Side-chain swaps in a minibinder against a Eubacteriales helix-turn-helix protein

The target is a helix-turn-helix domain-containing protein from Eubacteriales: MSINERFFKTLEEKGIKASEIAKALNVNNSIISAWKTRGTNPPIEYTVQICKLLGISIEYYITGKDSNELSDEEQELLNFYRQLPEKEQLRELGRLEARAEMFKGKLSESKIG

The starting design is a 65-residue minibinder: SKEYMEILRRKAKSFRELGESIAEYVVENGVGDPDKDEVLPMIQFLFRTARFLSAALKLEEAEAQ

Modelled complex:
Amino acid sequence: MSINERFFKTLEEKGIKASEIAKALNVNNSIISAWKTRGTNPPIEYTVQICKLLGISIEYYITGKDSNELSDEEQELLNFYRQLPEKEQLRELGRLEARAEMFKGKLSESKIG
Amino acid sequence: SKEYMEILRRKAKSFRELGESIAEYVVENGVGDPDKDEVLPMIQFLFRTARFLSAALKLEEAEAQ
């Protein structure tokens, strides 16, 4: 399920009108309709406001999963990961952190040139 | 080990908080070039990693009991 599909499904399930979203985001109703018609995700800049309006977490909105849910593929990967010696598990954690730190650096450079 | 469980707990929290912070950052600052197409995948990566580590922690805690 895409972010687009989850957005519109959540609106329907919670009885939230597209006009309420448009008003809160200060956009024309036609913009919301265009997202549905084109199958495009709402712009990422609206994520925090949308999640507040829908009463859902940012994590669920972005991933479609609560904080404890894994797919079958992810569970299999976890099982393999846990078979590694603890030192190798820590090494893999370090690689994940390095990737995150690189992205943080990119954001800092973009913010203030 | 108990030390390892604490590492997992701290890292899972850190990844999750960073994902949320990036979402908040783009509200105020927008998405700059050339990183425009990387923002959503990075947020997804951070939340998926946090979930994975939280699951690992639960299994470690279950085995400790």

All structures and binding outcomes here are computed predictions, and none comes from an experiment.

The first variant makes two swaps in the binder, M42->L and L53->F, and computed binding goes down sharply. L42 lies against target F103, as the methionine does. F53 keeps the leucine's contact with target L93 and also reaches Y81 and L96. Elsewhere, binder I22 leaves target F103 and binder I43 leaves target I44, so the larger ring may shift how the helices sit. The starting design remains the reference, the best design so far, on which each new variant is built and judged.

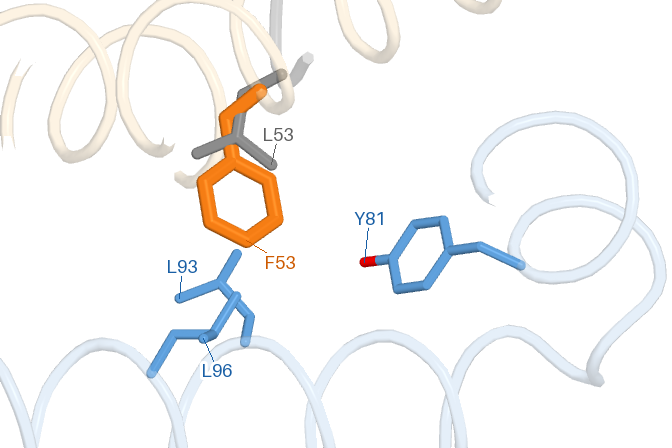
Binder L53->F beside target Y81, L93 and L96, with the old side chain in gray, the new one in orange and target residues in blue. The close-ups each come from a single predicted structure, whose polar contacts are dashed; the text counts only contacts that most of the models share.

With A23->I, I43->F and L59->Q, the design is much less likely to bind, by the model. I23 still meets target I58, and F43 still meets target I44 and I62. Q59 hydrogen-bonds to target R82 but gives up the leucine's contact with target L78. Binder V26 and F47 also lose touch with target I44 and T63, respectively, which may mean that the added bulk fits this hydrophobic patch poorly.

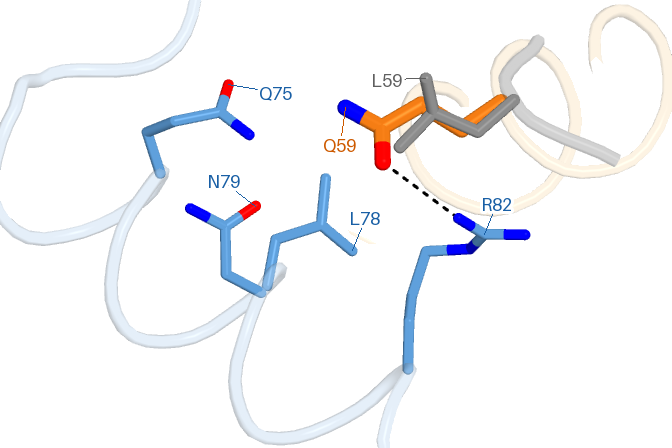
Binder L59->Q with target Q75, L78, N79 and R82.

Swapping I7->R and P41->E sends computed binding up. In the binder's first helix, I7 rests on target L90, whereas R7 lies along target L93 and forms a salt bridge with E97. Position 41 has no lasting target contact in either form, though removing a proline may steady the second helix. Binder P34 also settles against target K106 and L107. Either swap could be responsible, and both enter the reference.

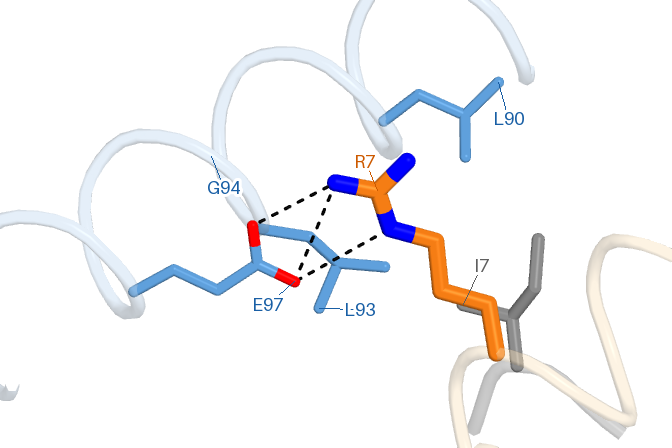
Binder I7->R with target L90, L93, G94 and E97.

The pair L40->W and F47->G makes the design far less likely to bind, by the model. In the reference, L40 sits among target I3, I44 and I62, and F47 covers target I58, E59, I62 and T63. The variant cannot be placed reliably, so its contacts are unknown. Tryptophan may be too large for the site, while glycine removes a broad packing surface and tends to weaken a helix.

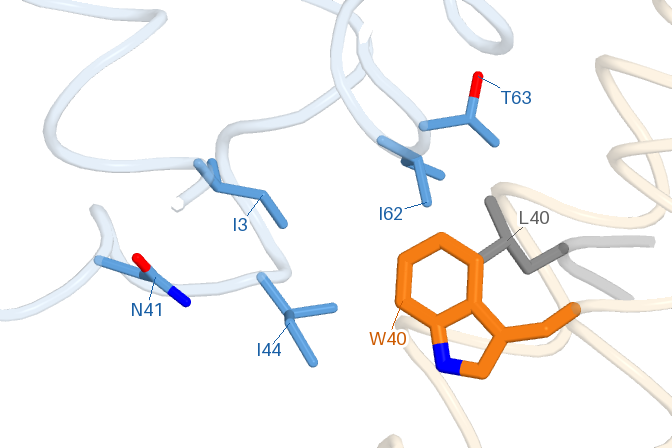
Binder L40->W with target I3, N41, I44, I62 and T63.

Next come G32->S and E63->L, and computed binding goes down. Loop position 32 holds no stable contact before or after. E63 forms a salt bridge with target R82, which the uncharged L63 only grazes. Binder R7 also loses its bridge to target E97, although binder S14 gains a hydrogen bond there. The lost charge pairs are a plausible cause.

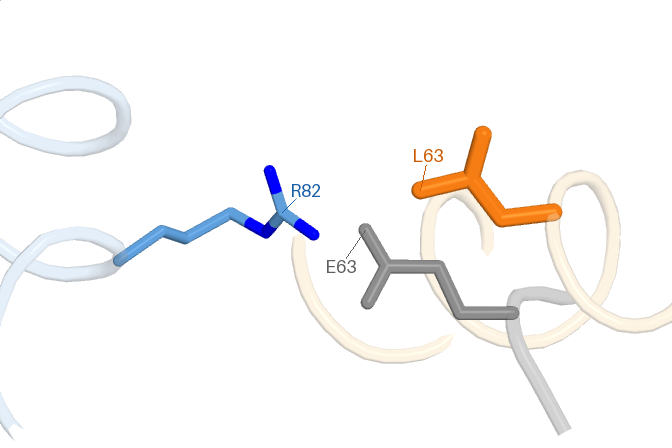
Binder E63->L with target R82.

A variant carrying Y4->L and K36->D is more likely to bind, by the model. L4 gives up the tyrosine's hydrogen bonds to target Y81 and Q89 but stays packed against E86, Q89 and L90. K36 only brushes target I44, whereas D36 rests against it and hydrogen-bonds to its backbone. A short carboxylate suits an exposed backbone amide at the start of a helix, which may explain the gain, though the two swaps are not separated. Both are carried forward.

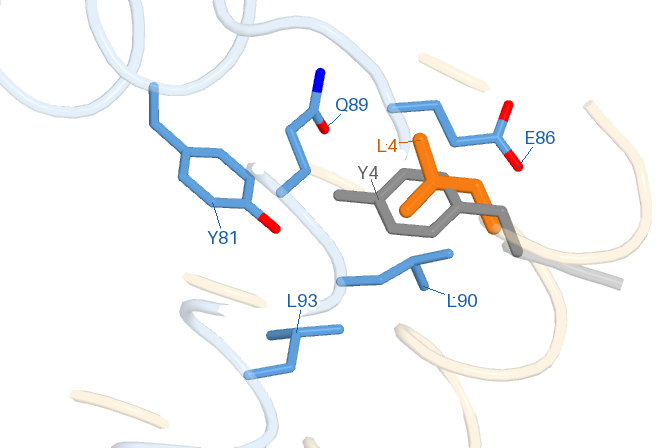
Binder Y4->L with target Y81, E86, Q89, L90 and L93.

After F15->S and E38->D, computed binding falls. The F15 ring lies across target L96 and E97, and E38 pairs with target K106. Neither replacement keeps a steady contact, presumably because serine is too small and aspartate too short despite its matching charge. Binder R51 also loses its packing along the target loop from N68 to L70.

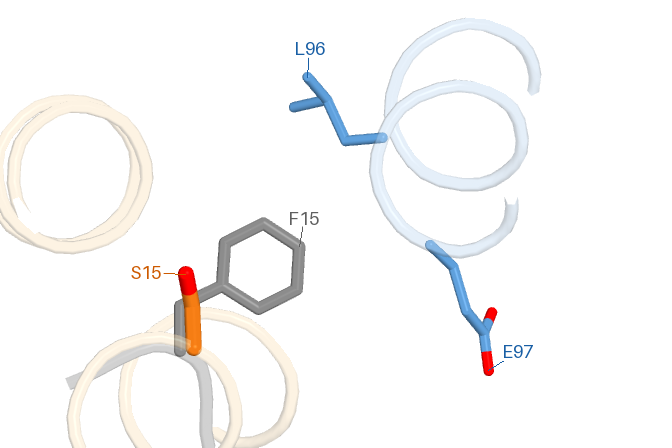
Binder F15->S with target L96 and E97.

Making R48->K and K58->F leaves computed binding about level. Arginine and lysine at 48 both just skim target T63. K58 is only marginally in touch with target N68, and F58 finds no regular partner. Little is lost or gained at the interface, and the reference stays as it is.

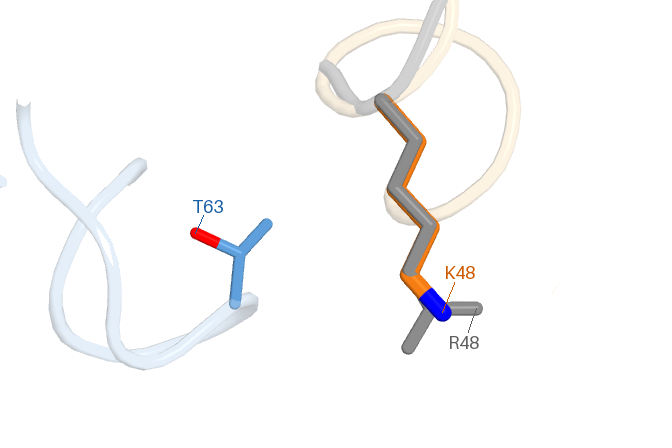
Binder R48->K with target T63.

The combination M5->I, Y25->D and Q44->E takes computed binding down a long way. Position 5 has no steady contact either way. Y25 lies on target L107 and K111, and D25 keeps neither contact. Q44 packs against target I62, while E44 hardly reaches I62 or T63. Losing the aromatic surface and placing a charge beside a hydrophobic patch could each contribute.

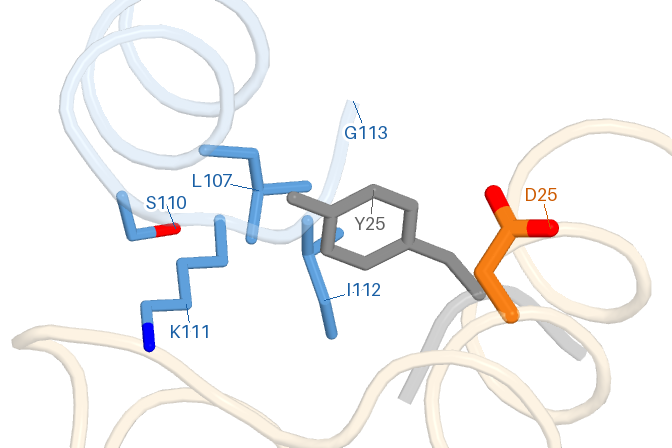
Binder Y25->D with target L107, S110, K111 and I112.

With V27->A, D33->S and R48->L, the model finds the design more likely to bind. A27 keeps the valine's contact with target V48, and loop position 33 stays at the fringe, near target S110. L48 packs against target T63, which the arginine only skims. Binder F45 and L46 gain contact with target F103 as binder I22 and P34 lose it. A closer fit of the second helix may be the benefit, but no single swap can be credited. All three join the reference.

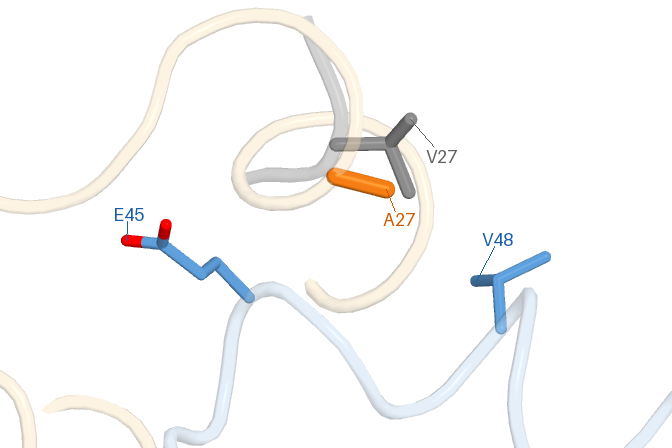
Binder V27->A with target E45 and V48.

Introducing L4->R and D36->F lowers computed binding. R4 hydrogen-bonds to target Q89 but lacks the leucine's packing on E86, Q89 and L90. F36 leans on target E45, and its side chain cannot make the aspartate's hydrogen bond to the target I44 backbone. New salt bridges, from binder R7 to target E86 and from binder E38 to target K106, apparently do not make up the difference.

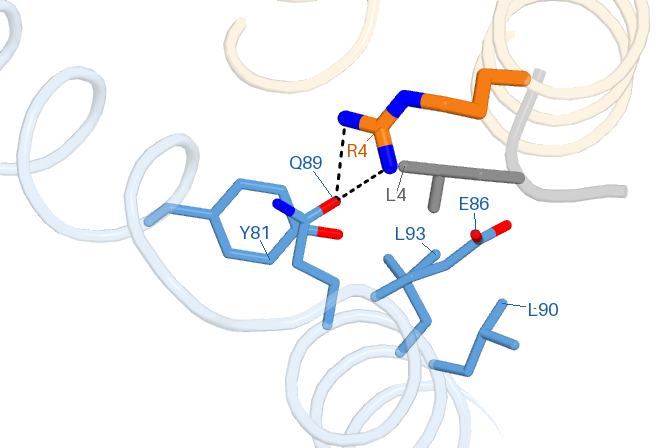
Binder L4->R with target Y81, E86, Q89, L90 and L93.

The variant with L18->F and L59->D is about as likely to bind as the reference, by the model. F18 extends the leucine's contact with target K104 to F103 and L107. D59 loses target L78 and forms a salt bridge with target R82, while binder E60 loses its own bridge to that arginine. One charge pair seems simply to replace another, and neither swap is kept.

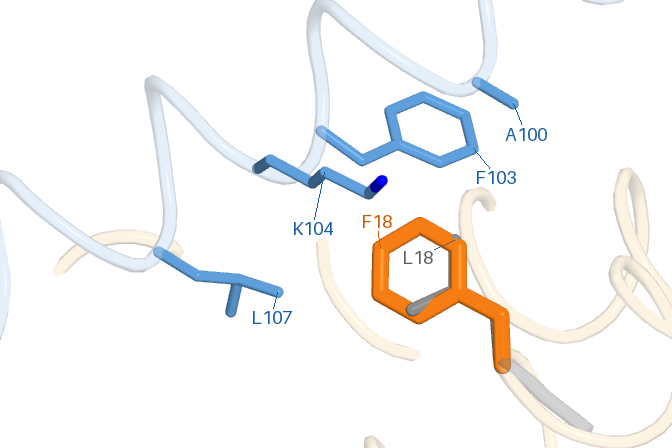
Binder L18->F with target A100, F103, K104 and L107.

When D36->M, I43->V and L46->F are made together, computed binding goes down. M36 touches target P43 and I44 without the backbone hydrogen bond. The shorter V43 holds target I62 but no longer reaches I44. F46 adds target A100 to the contact with F103, while binder F45 loses F103. As with F36, the result is consistent with a role for the aspartate's hydrogen bond.

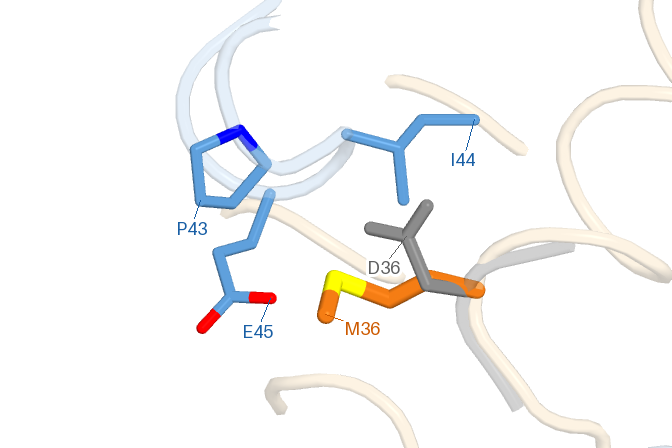
Binder D36->M with target P43, I44 and E45.

A variant combining Y25->D, V31->T and L46->G is far less likely to bind, by the model. In the reference, Y25 rests on target K111 and I112, V31 lightly touches target I44 and E45, and L46 meets target F103. No dependable bound arrangement emerges for the variant. A reasonable inference is that it loses too much packing against the target's C-terminal stretch, with glycine also loosening the binder's helix.

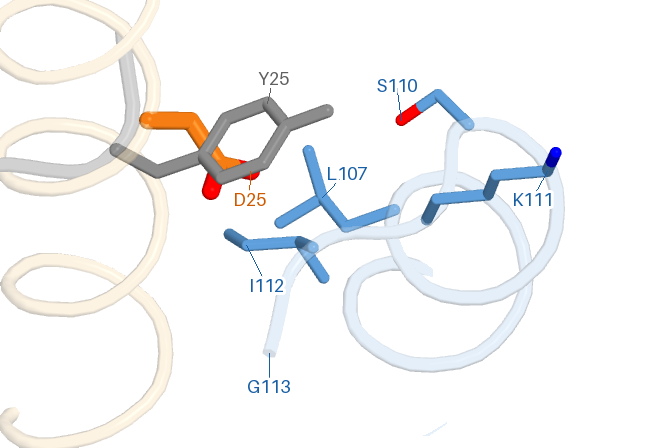
Binder Y25->D, with the variant superposed on the reference pose, beside target L107, S110, K111 and I112.

The swaps I43->Q and F52->Y bring computed binding down. Q43 keeps target I62 but loses I44, and puts a polar amide on a hydrophobic surface. F52 contacts target L77, L78 and Y81, while Y52 retains only L77 and Y81. Either loss of nonpolar packing could matter.

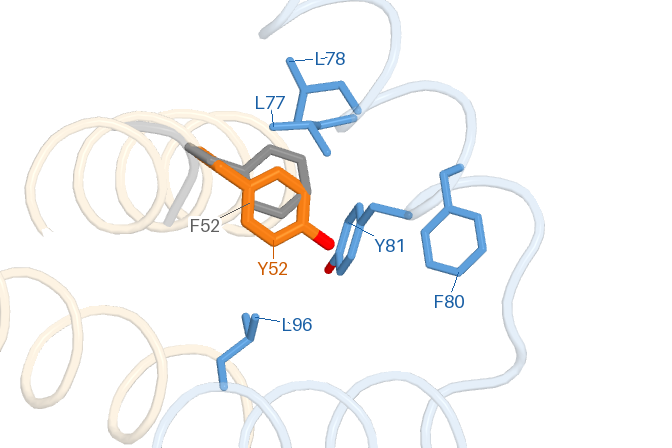
Binder F52->Y with target L77, L78, F80, Y81 and L96.

Pairing R7->M with F52->Y leaves computed binding essentially unchanged. M7 keeps the arginine's contact with target L90 and adds L93. Y52 now lies against target E74 and L77, leaving L78 and Y81. This suggests that tyrosine is tolerated and that I43->Q is the costlier swap in the previous variant, although M7 could be masking a penalty. The reference is retained.

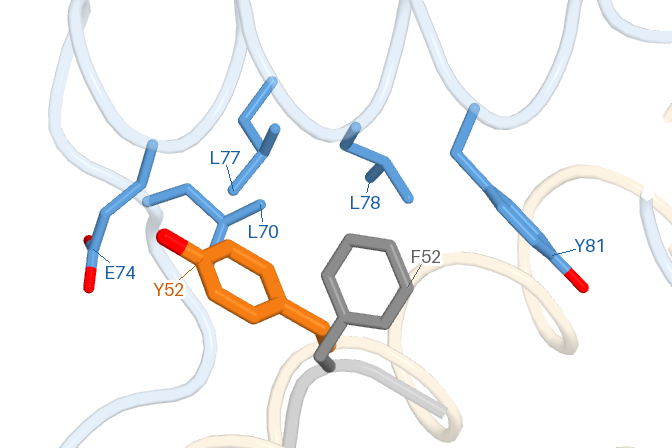
Binder F52->Y with target L70, E74, L77, L78 and Y81.

The best design overall carries Y4->L, I7->R, V27->A, D33->S, K36->D, P41->E and R48->L. By the model, it is much more likely to bind than the starting design, and its interface is predicted with confidence.

Its sequence is: SKELMERLRRKAKSFRELGESIAEYVAENGVGSPDDDEVLEMIQFLFLTARFLSAALKLEEAEAQ

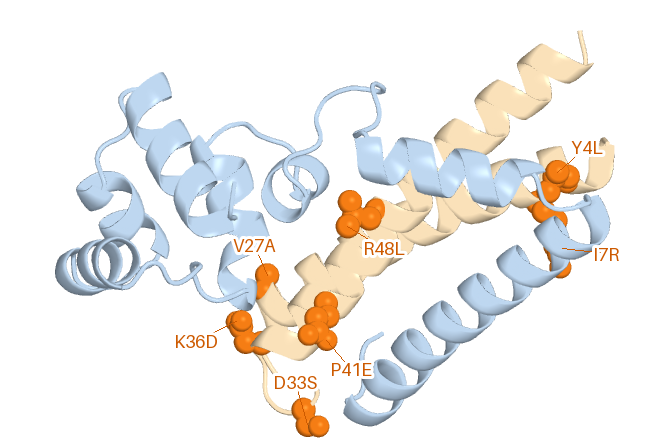
The whole final complex, with the target in pale blue, the binder in pale orange and side chains that differ from the start as orange spheres.

Against this target, the predictions favor closely fitted hydrophobic side chains along both binder helices, though grouped swaps leave each position's share uncertain. Binder L40, I43 and F47 cover the target patch around I44 and I62, with L48 on neighboring T63. Aromatic rings suit binder position 15 against target L96, 25 against target K111 and I112, and 52 against target L77. Binder M42, F45 and L46 gather around target F103, and binder L4 fits beside target L90.

Among polar contacts, the predictions favor aspartate at binder position 36 for the target I44 backbone, and acidic residues such as binder E60 and E63 near target R82. They also favor R7 together with glutamate in place of proline at binder position 41. They disfavor designs that put glycine in the second helix, strip the rings from binder positions 15, 25 or 47, or replace I43 or D36. Extra bulk at binder positions 23, 40, 43 and 53 also calls for caution, since each appears in a variant whose computed binding falls steeply.